Side-chain substitutions in a minibinder against a carrier domain-containing protein

The target is a carrier domain-containing protein from Pseudomonadota, possibly just one domain of it.

Target sequence: MTGQTQQLSHEDNLVVEAKNILAGCLFIPAETIPDSADIGSLGELDSLTFELIVLEIEKHIGRQVDPIALLEMQSVADLAELLRKEKA

Starting minibinder: SPPPTKEEIAELFRKLRRIFASGNFGDLDEAAREVERVIEAYGEKSIPGALVLAILERVEAKRAAQ

The two are predicted to dock like this:
């Protein structure tokens, strides 16, 4: 197994949270998602799937998300960074 | 004409959210044409395209339900 041993730093927790959001919206196991994956590589984005992702993000942070951040969100790491900024 | 910028796409998303929240659909036809421009420039499966299409579909469903 070549995966990182998870140290649950603040940033690693956010990556886990990002993967869980994507896994639920894309109907794939979270453990199949690489830390550095592009979101578009995990499956076909369509409007329904992307709506689910946005809704789950906003539920997670408790408020509407800046659409610039959504447009810049290309990867798991970008989603984790979005969660970090919005929870701060 | 040049493709929509990130800032124009963000503003379009905010406009569609305001239409959804208010239930005032007077600007919806114009917003839908703006979404068409985003789709033409970037594709419906791109992140910009998926973003604006998702909110447009919610707004249209709300209008149809009223």

All structures and binding effects described here are computed, and none has been measured.

The first mutant changes the binder by A10->V, in helix 1. The starting design cannot be placed reliably on the target, so the alanine has no contacts to report. What follows for predicted binding is impairment. The mutant has no dependable pose either. Valine is bulkier than alanine and less comfortable in a helix, and either property could contribute.

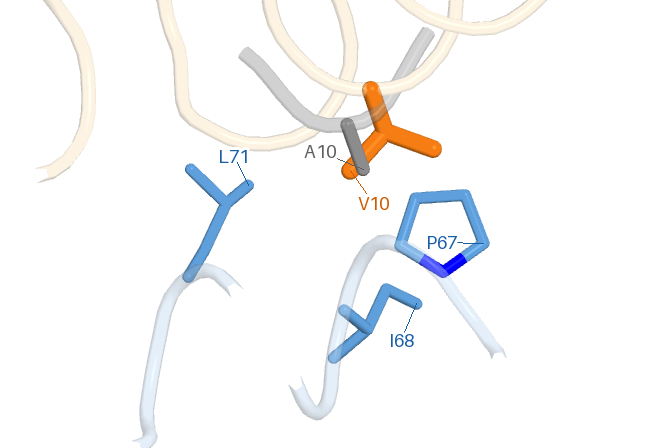
A10->V near target P67, I68 and L71, with the old side chain in gray, the new one in orange and target residues in blue. In every panel, a dashed line is a polar contact in that particular model; some don't hold up in repeat predictions, and the text doesn't count them.

L51->Q puts a polar amide in binder helix 3, replacing a leucine whose partners are likewise undefined. The predicted effect on binding the target is unfavorable. Placement remains uncertain, so lost hydrophobic surface is only a guess at the cause.

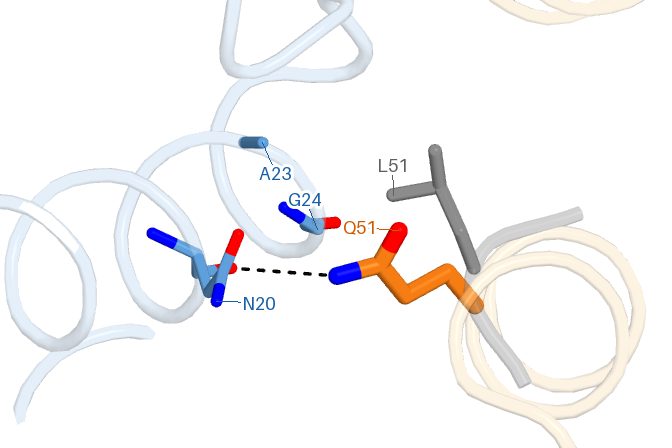
L51->Q with target N20, A23 and G24, the old binder overlaid on the new pose.

L51->A trims the same leucine to a methyl group. The binder with this substitution is predicted to underperform the start, again without settling on the target. Since alanine suits helices well, the missing nonpolar bulk is a likelier explanation than poor helix propensity.

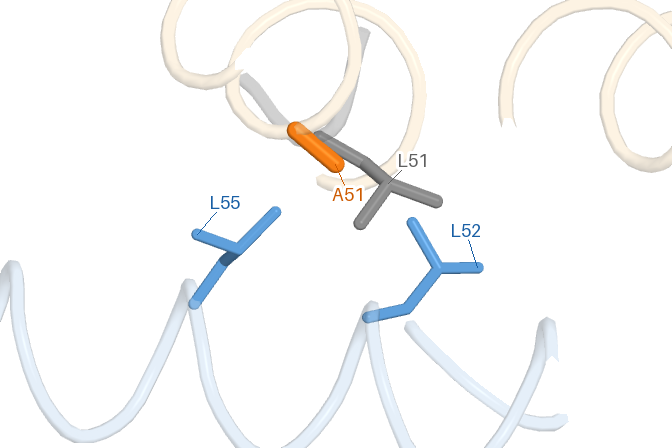
L51->A with target L52 and L55, the old binder overlaid on the new pose.

With L51->N, the binder keeps roughly the shape of that leucine but makes it polar. Predicted affinity decreases relative to the start. No trustworthy contacts emerge, though asparagine is generally a poor substitute for a hydrophobic residue in a helix.

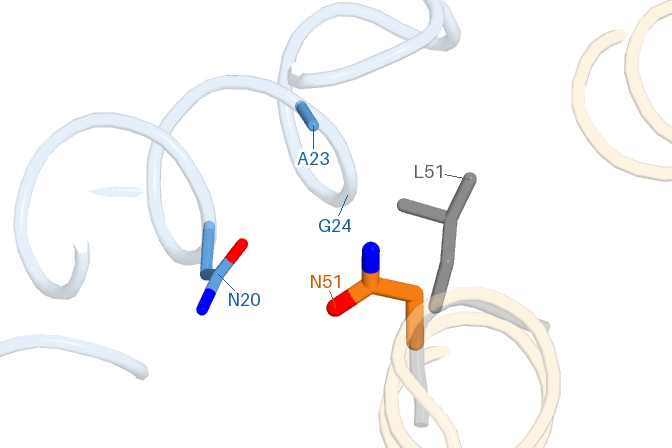
L51->N with target N20, A23 and G24, the old binder overlaid on the new pose.

L51->Y exchanges the leucine for a larger, aromatic side chain. The computed outcome is a loss of binding, with the pose still unresolved. Smaller, more polar and larger replacements all fall short, which suggests that both the size and the aliphatic character of leucine matter.

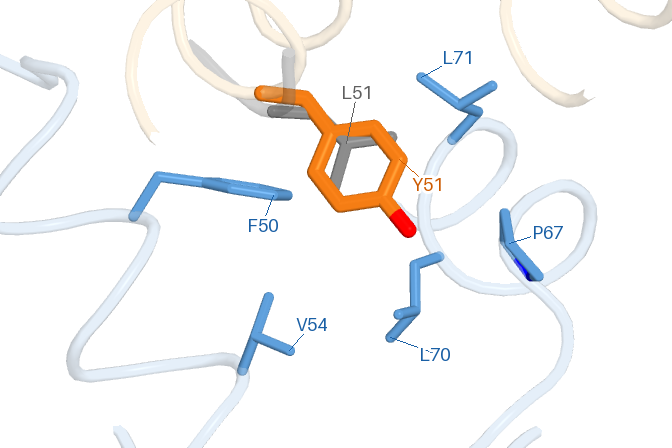
L51->Y with target F50, V54, P67, L70 and L71.

The binder is next changed by R17->Y, in helix 1, where the arginine has no assignable contacts in the starting design. Weaker binding is predicted to follow. The positive charge may be useful, but this mutant gives no reliable complex in which to check.

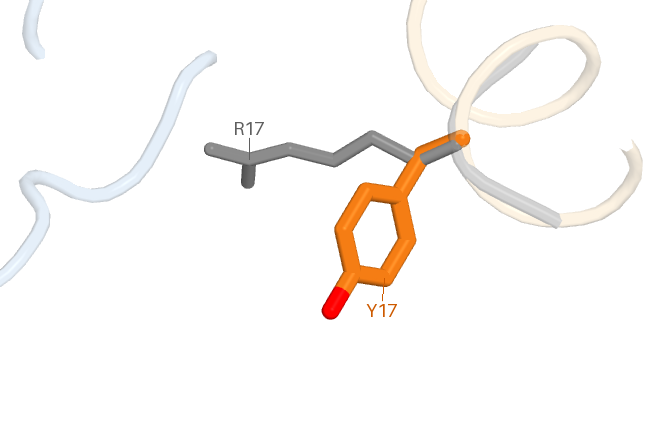
R17->Y, the old binder overlaid on the new pose, with no target residue near enough to draw.

R17->L replaces that arginine with a nonpolar residue that favors helices. For binding to the target, the prediction is unfavorable, and the placement is again uncertain. Tyrosine and leucine both remove the charge, a plausible common cause. The start remains the best design so far.

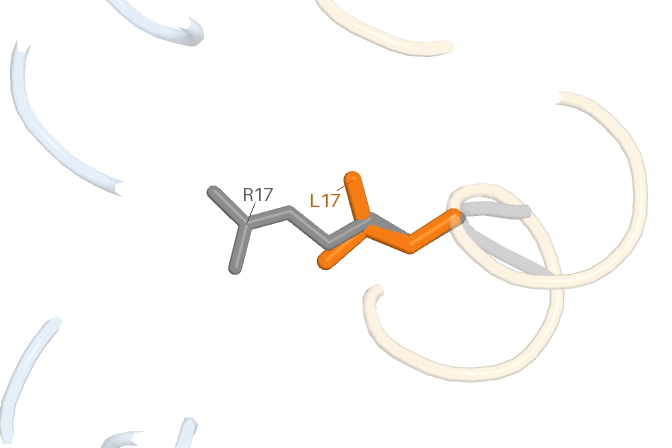
R17->L, the old binder overlaid on the new pose, with no target residue near enough to draw.

I55->R puts a long, positively charged side chain in binder helix 3, in place of an isoleucine with no defined partners. This binder is predicted to outbind the start by a wide margin. It takes up a well-defined pose, with binder R55 forming a salt bridge to target E51. Isoleucine has nothing to offer a carboxylate, so charge pairing probably helps fix the helix in place. The substitution is carried forward.

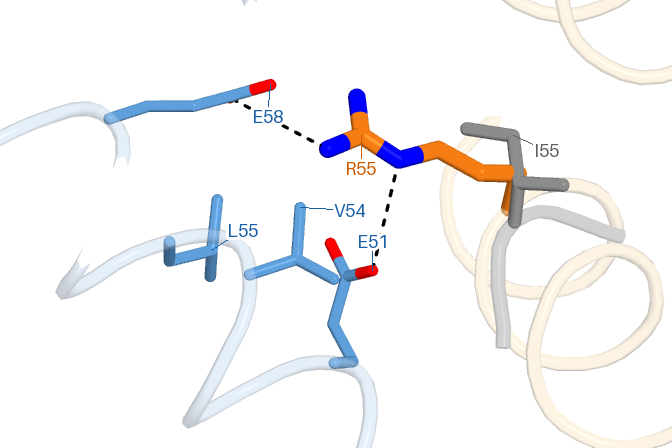
I55->R with target E51, V54, L55 and E58.

On that background, A10->R enlarges a binder alanine that rests against target P67 and I68. Predicted affinity drops sharply relative to the best design so far, and the defined pose is lost. Together with the earlier valine, this suggests that helix 1 approaches the target too closely here for much more than a methyl group.

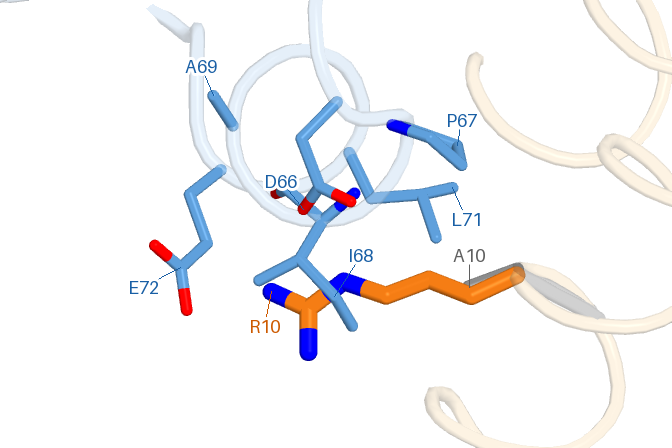
A10->R overlaid on the earlier design's pose, with target D66, P67, I68, A69, L71 and E72.

A54->H introduces a ring in binder helix 3, where the alanine lies against target S47 and E51. The modelled outcome is a large loss of binding. The mutant can no longer be placed with confidence, possibly because histidine crowds the target helix right beside the R55 salt bridge.

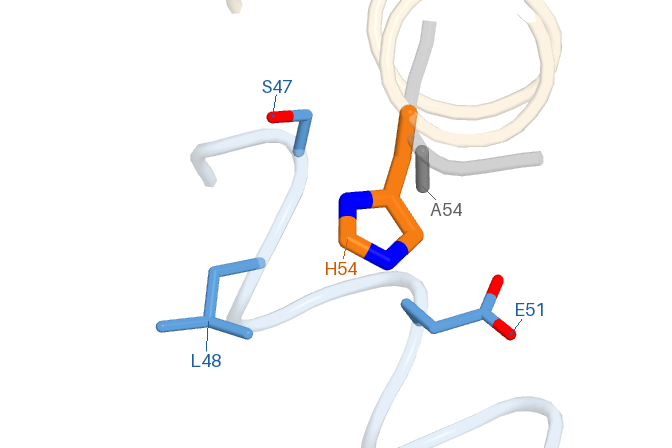
A54->H with target S47, L48 and E51.

In binder helix 1, R14->M replaces an arginine that forms a salt bridge with target D66 and leans on target P67. What follows for predicted binding is severe impairment, and no reliable pose remains. Methionine can mimic the arginine's nonpolar stem but not its charged tip, so the pairing with D66 is probably the important part.

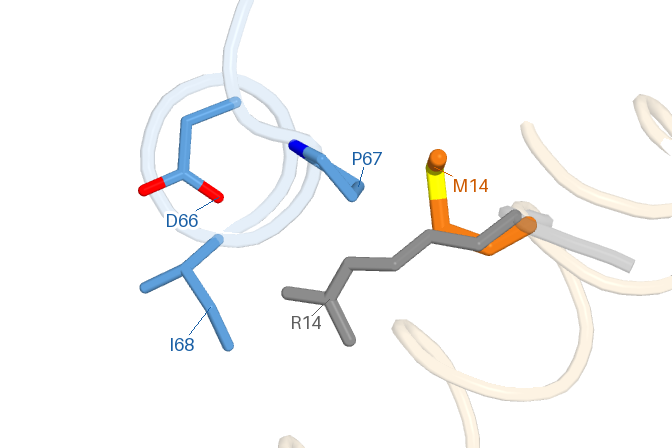
R14->M with target D66, P67 and I68.

A50->M lengthens a residue in binder helix 3 that touches target S47 and F50. The predicted effect on binding is favorable. Methionine keeps those partners and reaches target loop residues L45 and D46, while binder K45 also comes into contact with D46. A long, flexible side chain seems to cover surface that alanine leaves open. The best design so far now carries A50->M/I55->R.

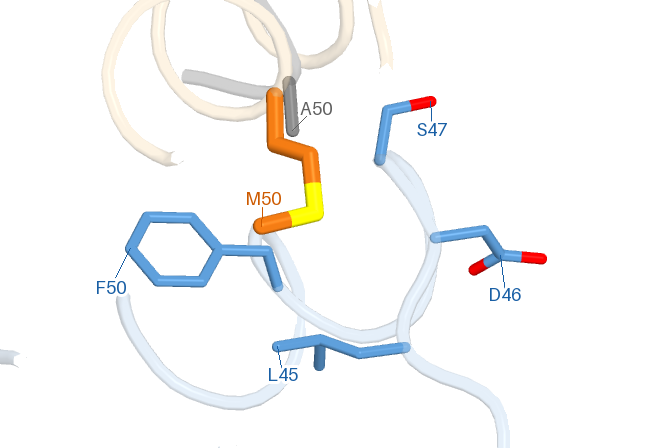
A50->M with target L45, D46, S47 and F50.

L53->Q swaps a leucine in binder helix 3, which sits against target S47, for an amide. The binder with this change is predicted to roughly match the best design so far. Glutamine touches the same serine, so the contact apparently does not depend on a hydrophobic side chain. Leucine stays.

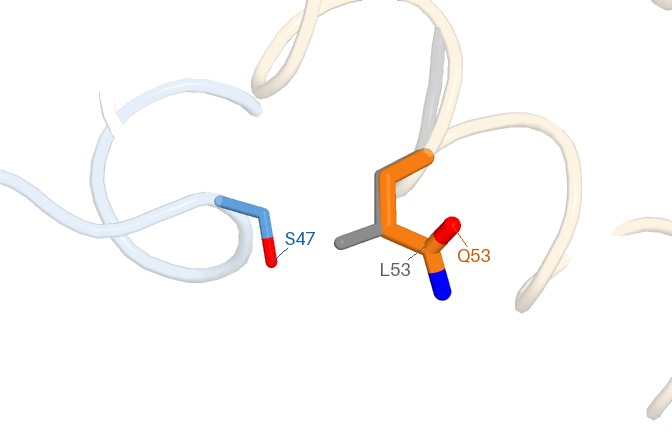
L53->Q with target S47.

M50->N puts a short polar residue in place of the binder methionine that spans target L45, D46, S47 and F50. Computed affinity falls far below that of the best design so far. Asparagine still touches D46, S47 and F50 and adds a hydrogen bond to the S47 backbone, but it misses L45, and binder K45 loses target D46. The new bond probably cannot repay the lost nonpolar packing and the cost of stripping water from an amide.

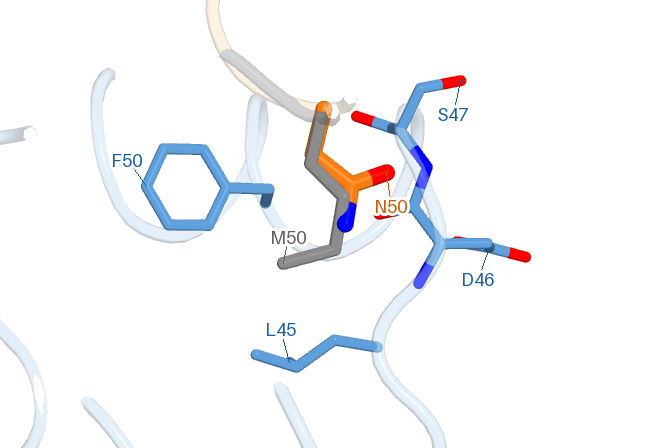
M50->N with target L45, D46, S47 and F50.

M50->L offers the same target patch a branched hydrophobic side chain. The predicted outcome is a loss of binding. Leucine meets target L45, D46 and F50 but not S47. Binder K45 trades its contact with target D46 for a hydrogen bond to the L45 backbone, and binder E57 gains one to target S47. Added hydrogen bonds again fail to compensate, perhaps because unbranched methionine follows this surface more closely. M50 is retained.

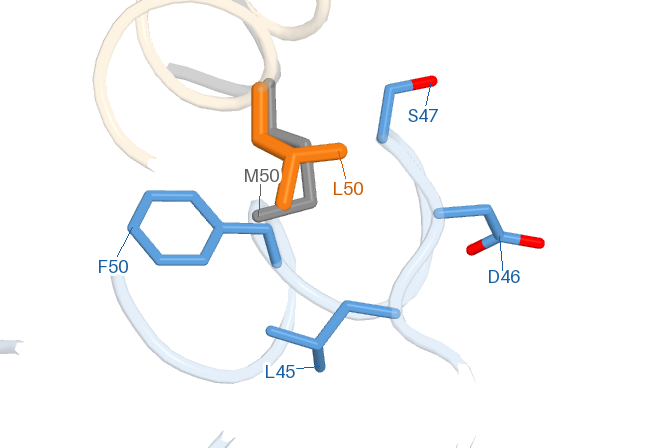
M50->L with target L45, D46, S47 and F50.

The binder is changed by A54->G, removing the methyl group that lies against target S47 and E51. Enhanced binding is predicted to follow. Glycine only grazes those residues, but binder R55 now packs against target E51 in addition to pairing with its charge, and binder E57 hydrogen-bonds to target S47. Glycine usually costs helix stability, yet here it may let the neighboring side chains settle closer. The best design so far becomes A50->M/A54->G/I55->R.

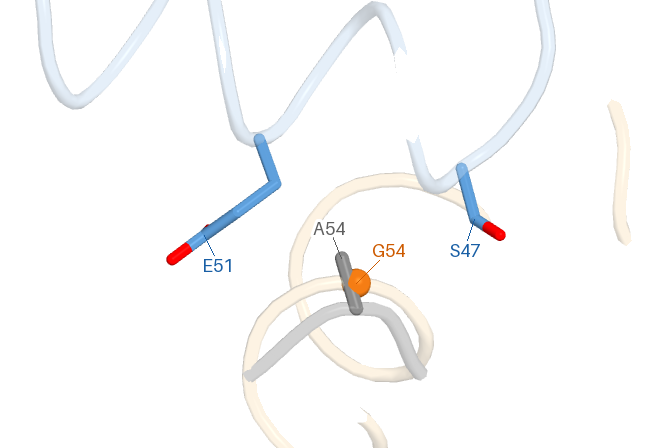
A54->G with target S47 and E51.

G54->N adds an amide where the binder glycine just brushes target S47 and E51. For binding, the prediction is strongly unfavorable. Asparagine presses against both residues, and binder K6 gains packing against target E72. However, binder K45 and R55 lose their packing against target D46 and E51, respectively, and binder E57 loses its hydrogen bond to target S47. As with histidine, bulk here probably wedges the helices apart.

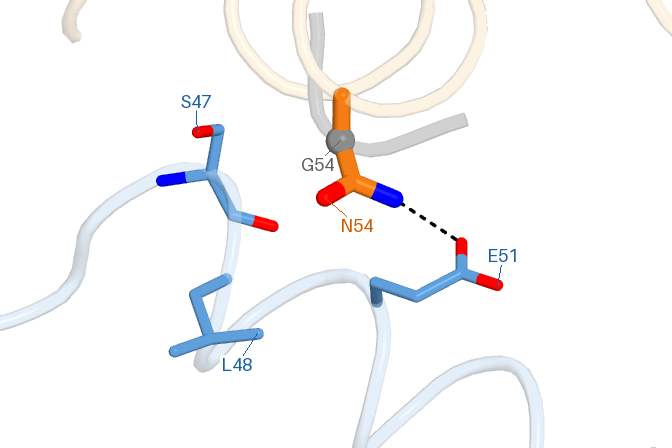
G54->N with target S47, L48 and E51.

E7->F places an aromatic ring in binder helix 1, where the glutamate makes only glancing contact with target I68. This binder is expected to perform about as well as the best design so far. Phenylalanine finds no consistent partner on the target, suggesting that the position lies outside the useful interface. The substitution is not kept.

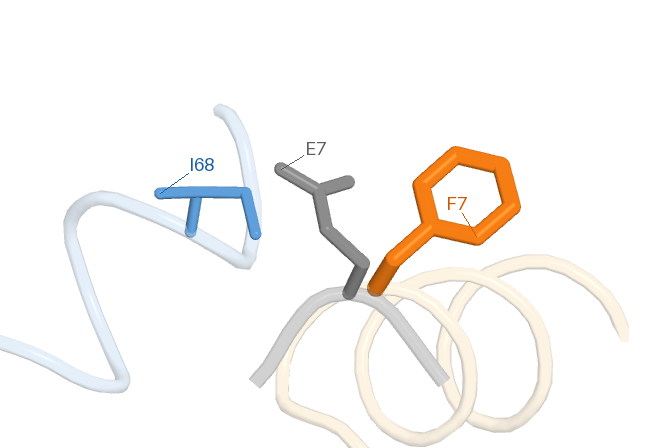
E7->F with target I68.

I47->Q alters a residue early in binder helix 3 that nestles against target F50 and L71. Predicted affinity is about level with the best design so far. Glutamine keeps the F50 contact and hydrogen-bonds to the backbone of target L70, L71 and M73. These bonds may just offset the lost hydrophobic contact and the cost of burying a polar group. Isoleucine stays.

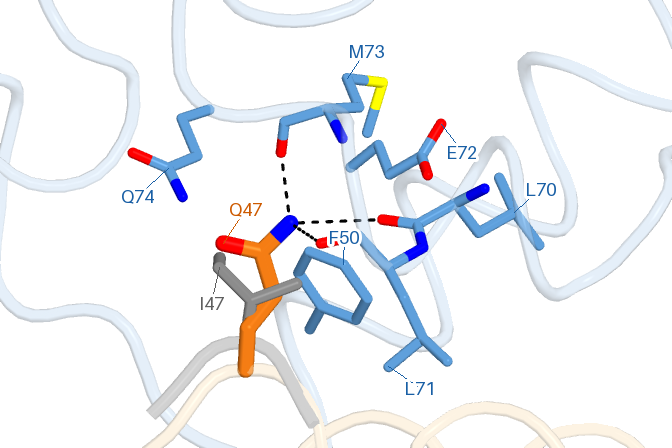
I47->Q with target F50, L70, L71, E72, M73 and Q74.

The best design overall is A50->M/A54->G/I55->R, which has a confidently modelled interface and is predicted to bind far better than the start.

Final sequence: SPPPTKEEIAELFRKLRRIFASGNFGDLDEAAREVERVIEAYGEKSIPGMLVLGRLERVEAKRAAQ

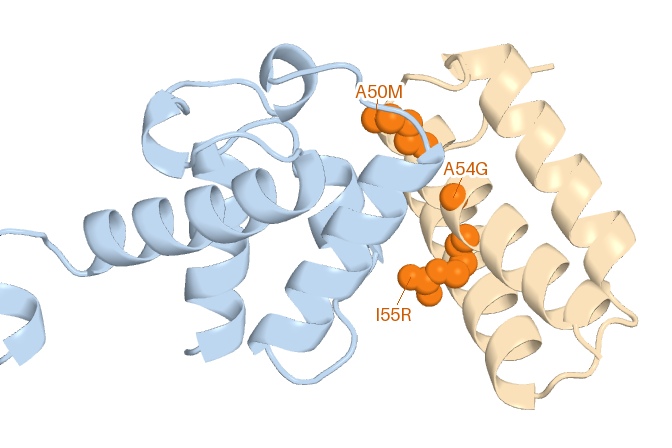
The whole final complex, with the target in pale blue, the binder in pale orange and side chains that differ from the start as orange spheres.

Against this target, the predictions favor a hydrophobic center bordered by positive side chains that meet the target's acidic residues. The clearest cases are binder R55 with target E51 and binder R14 with target D66. In the final model, binder R17 also pairs with target E58 and hydrogen-bonds to the target V65 backbone, consistent with the poorer showing of its uncharged replacements. Binder K6 and R58 form salt bridges with target E72 and E51, respectively, although no mutant tests them.

In the center, the predictions favor leucine at binder position 51, against target F50, L70 and L71, and methionine at binder position 50, reaching across target L45, D46, S47 and F50. The untested binder residues I9 and P48 add packing against target L71, as binder F13 does against target P67. Where the two proteins appear to come closest, small residues do best, with alanine at binder position 10 and glycine at 54. Binder positions 7, 47 and 53 each tolerate the one alternative tried, without a clear gain.

The predictions argue against adding bulk at binder positions 10 and 54, having uncharged residues at 14, 17 and 55, and trading the well-fitted nonpolar side chains at 50 and 51 for polar ones, even when a new hydrogen bond comes with the trade.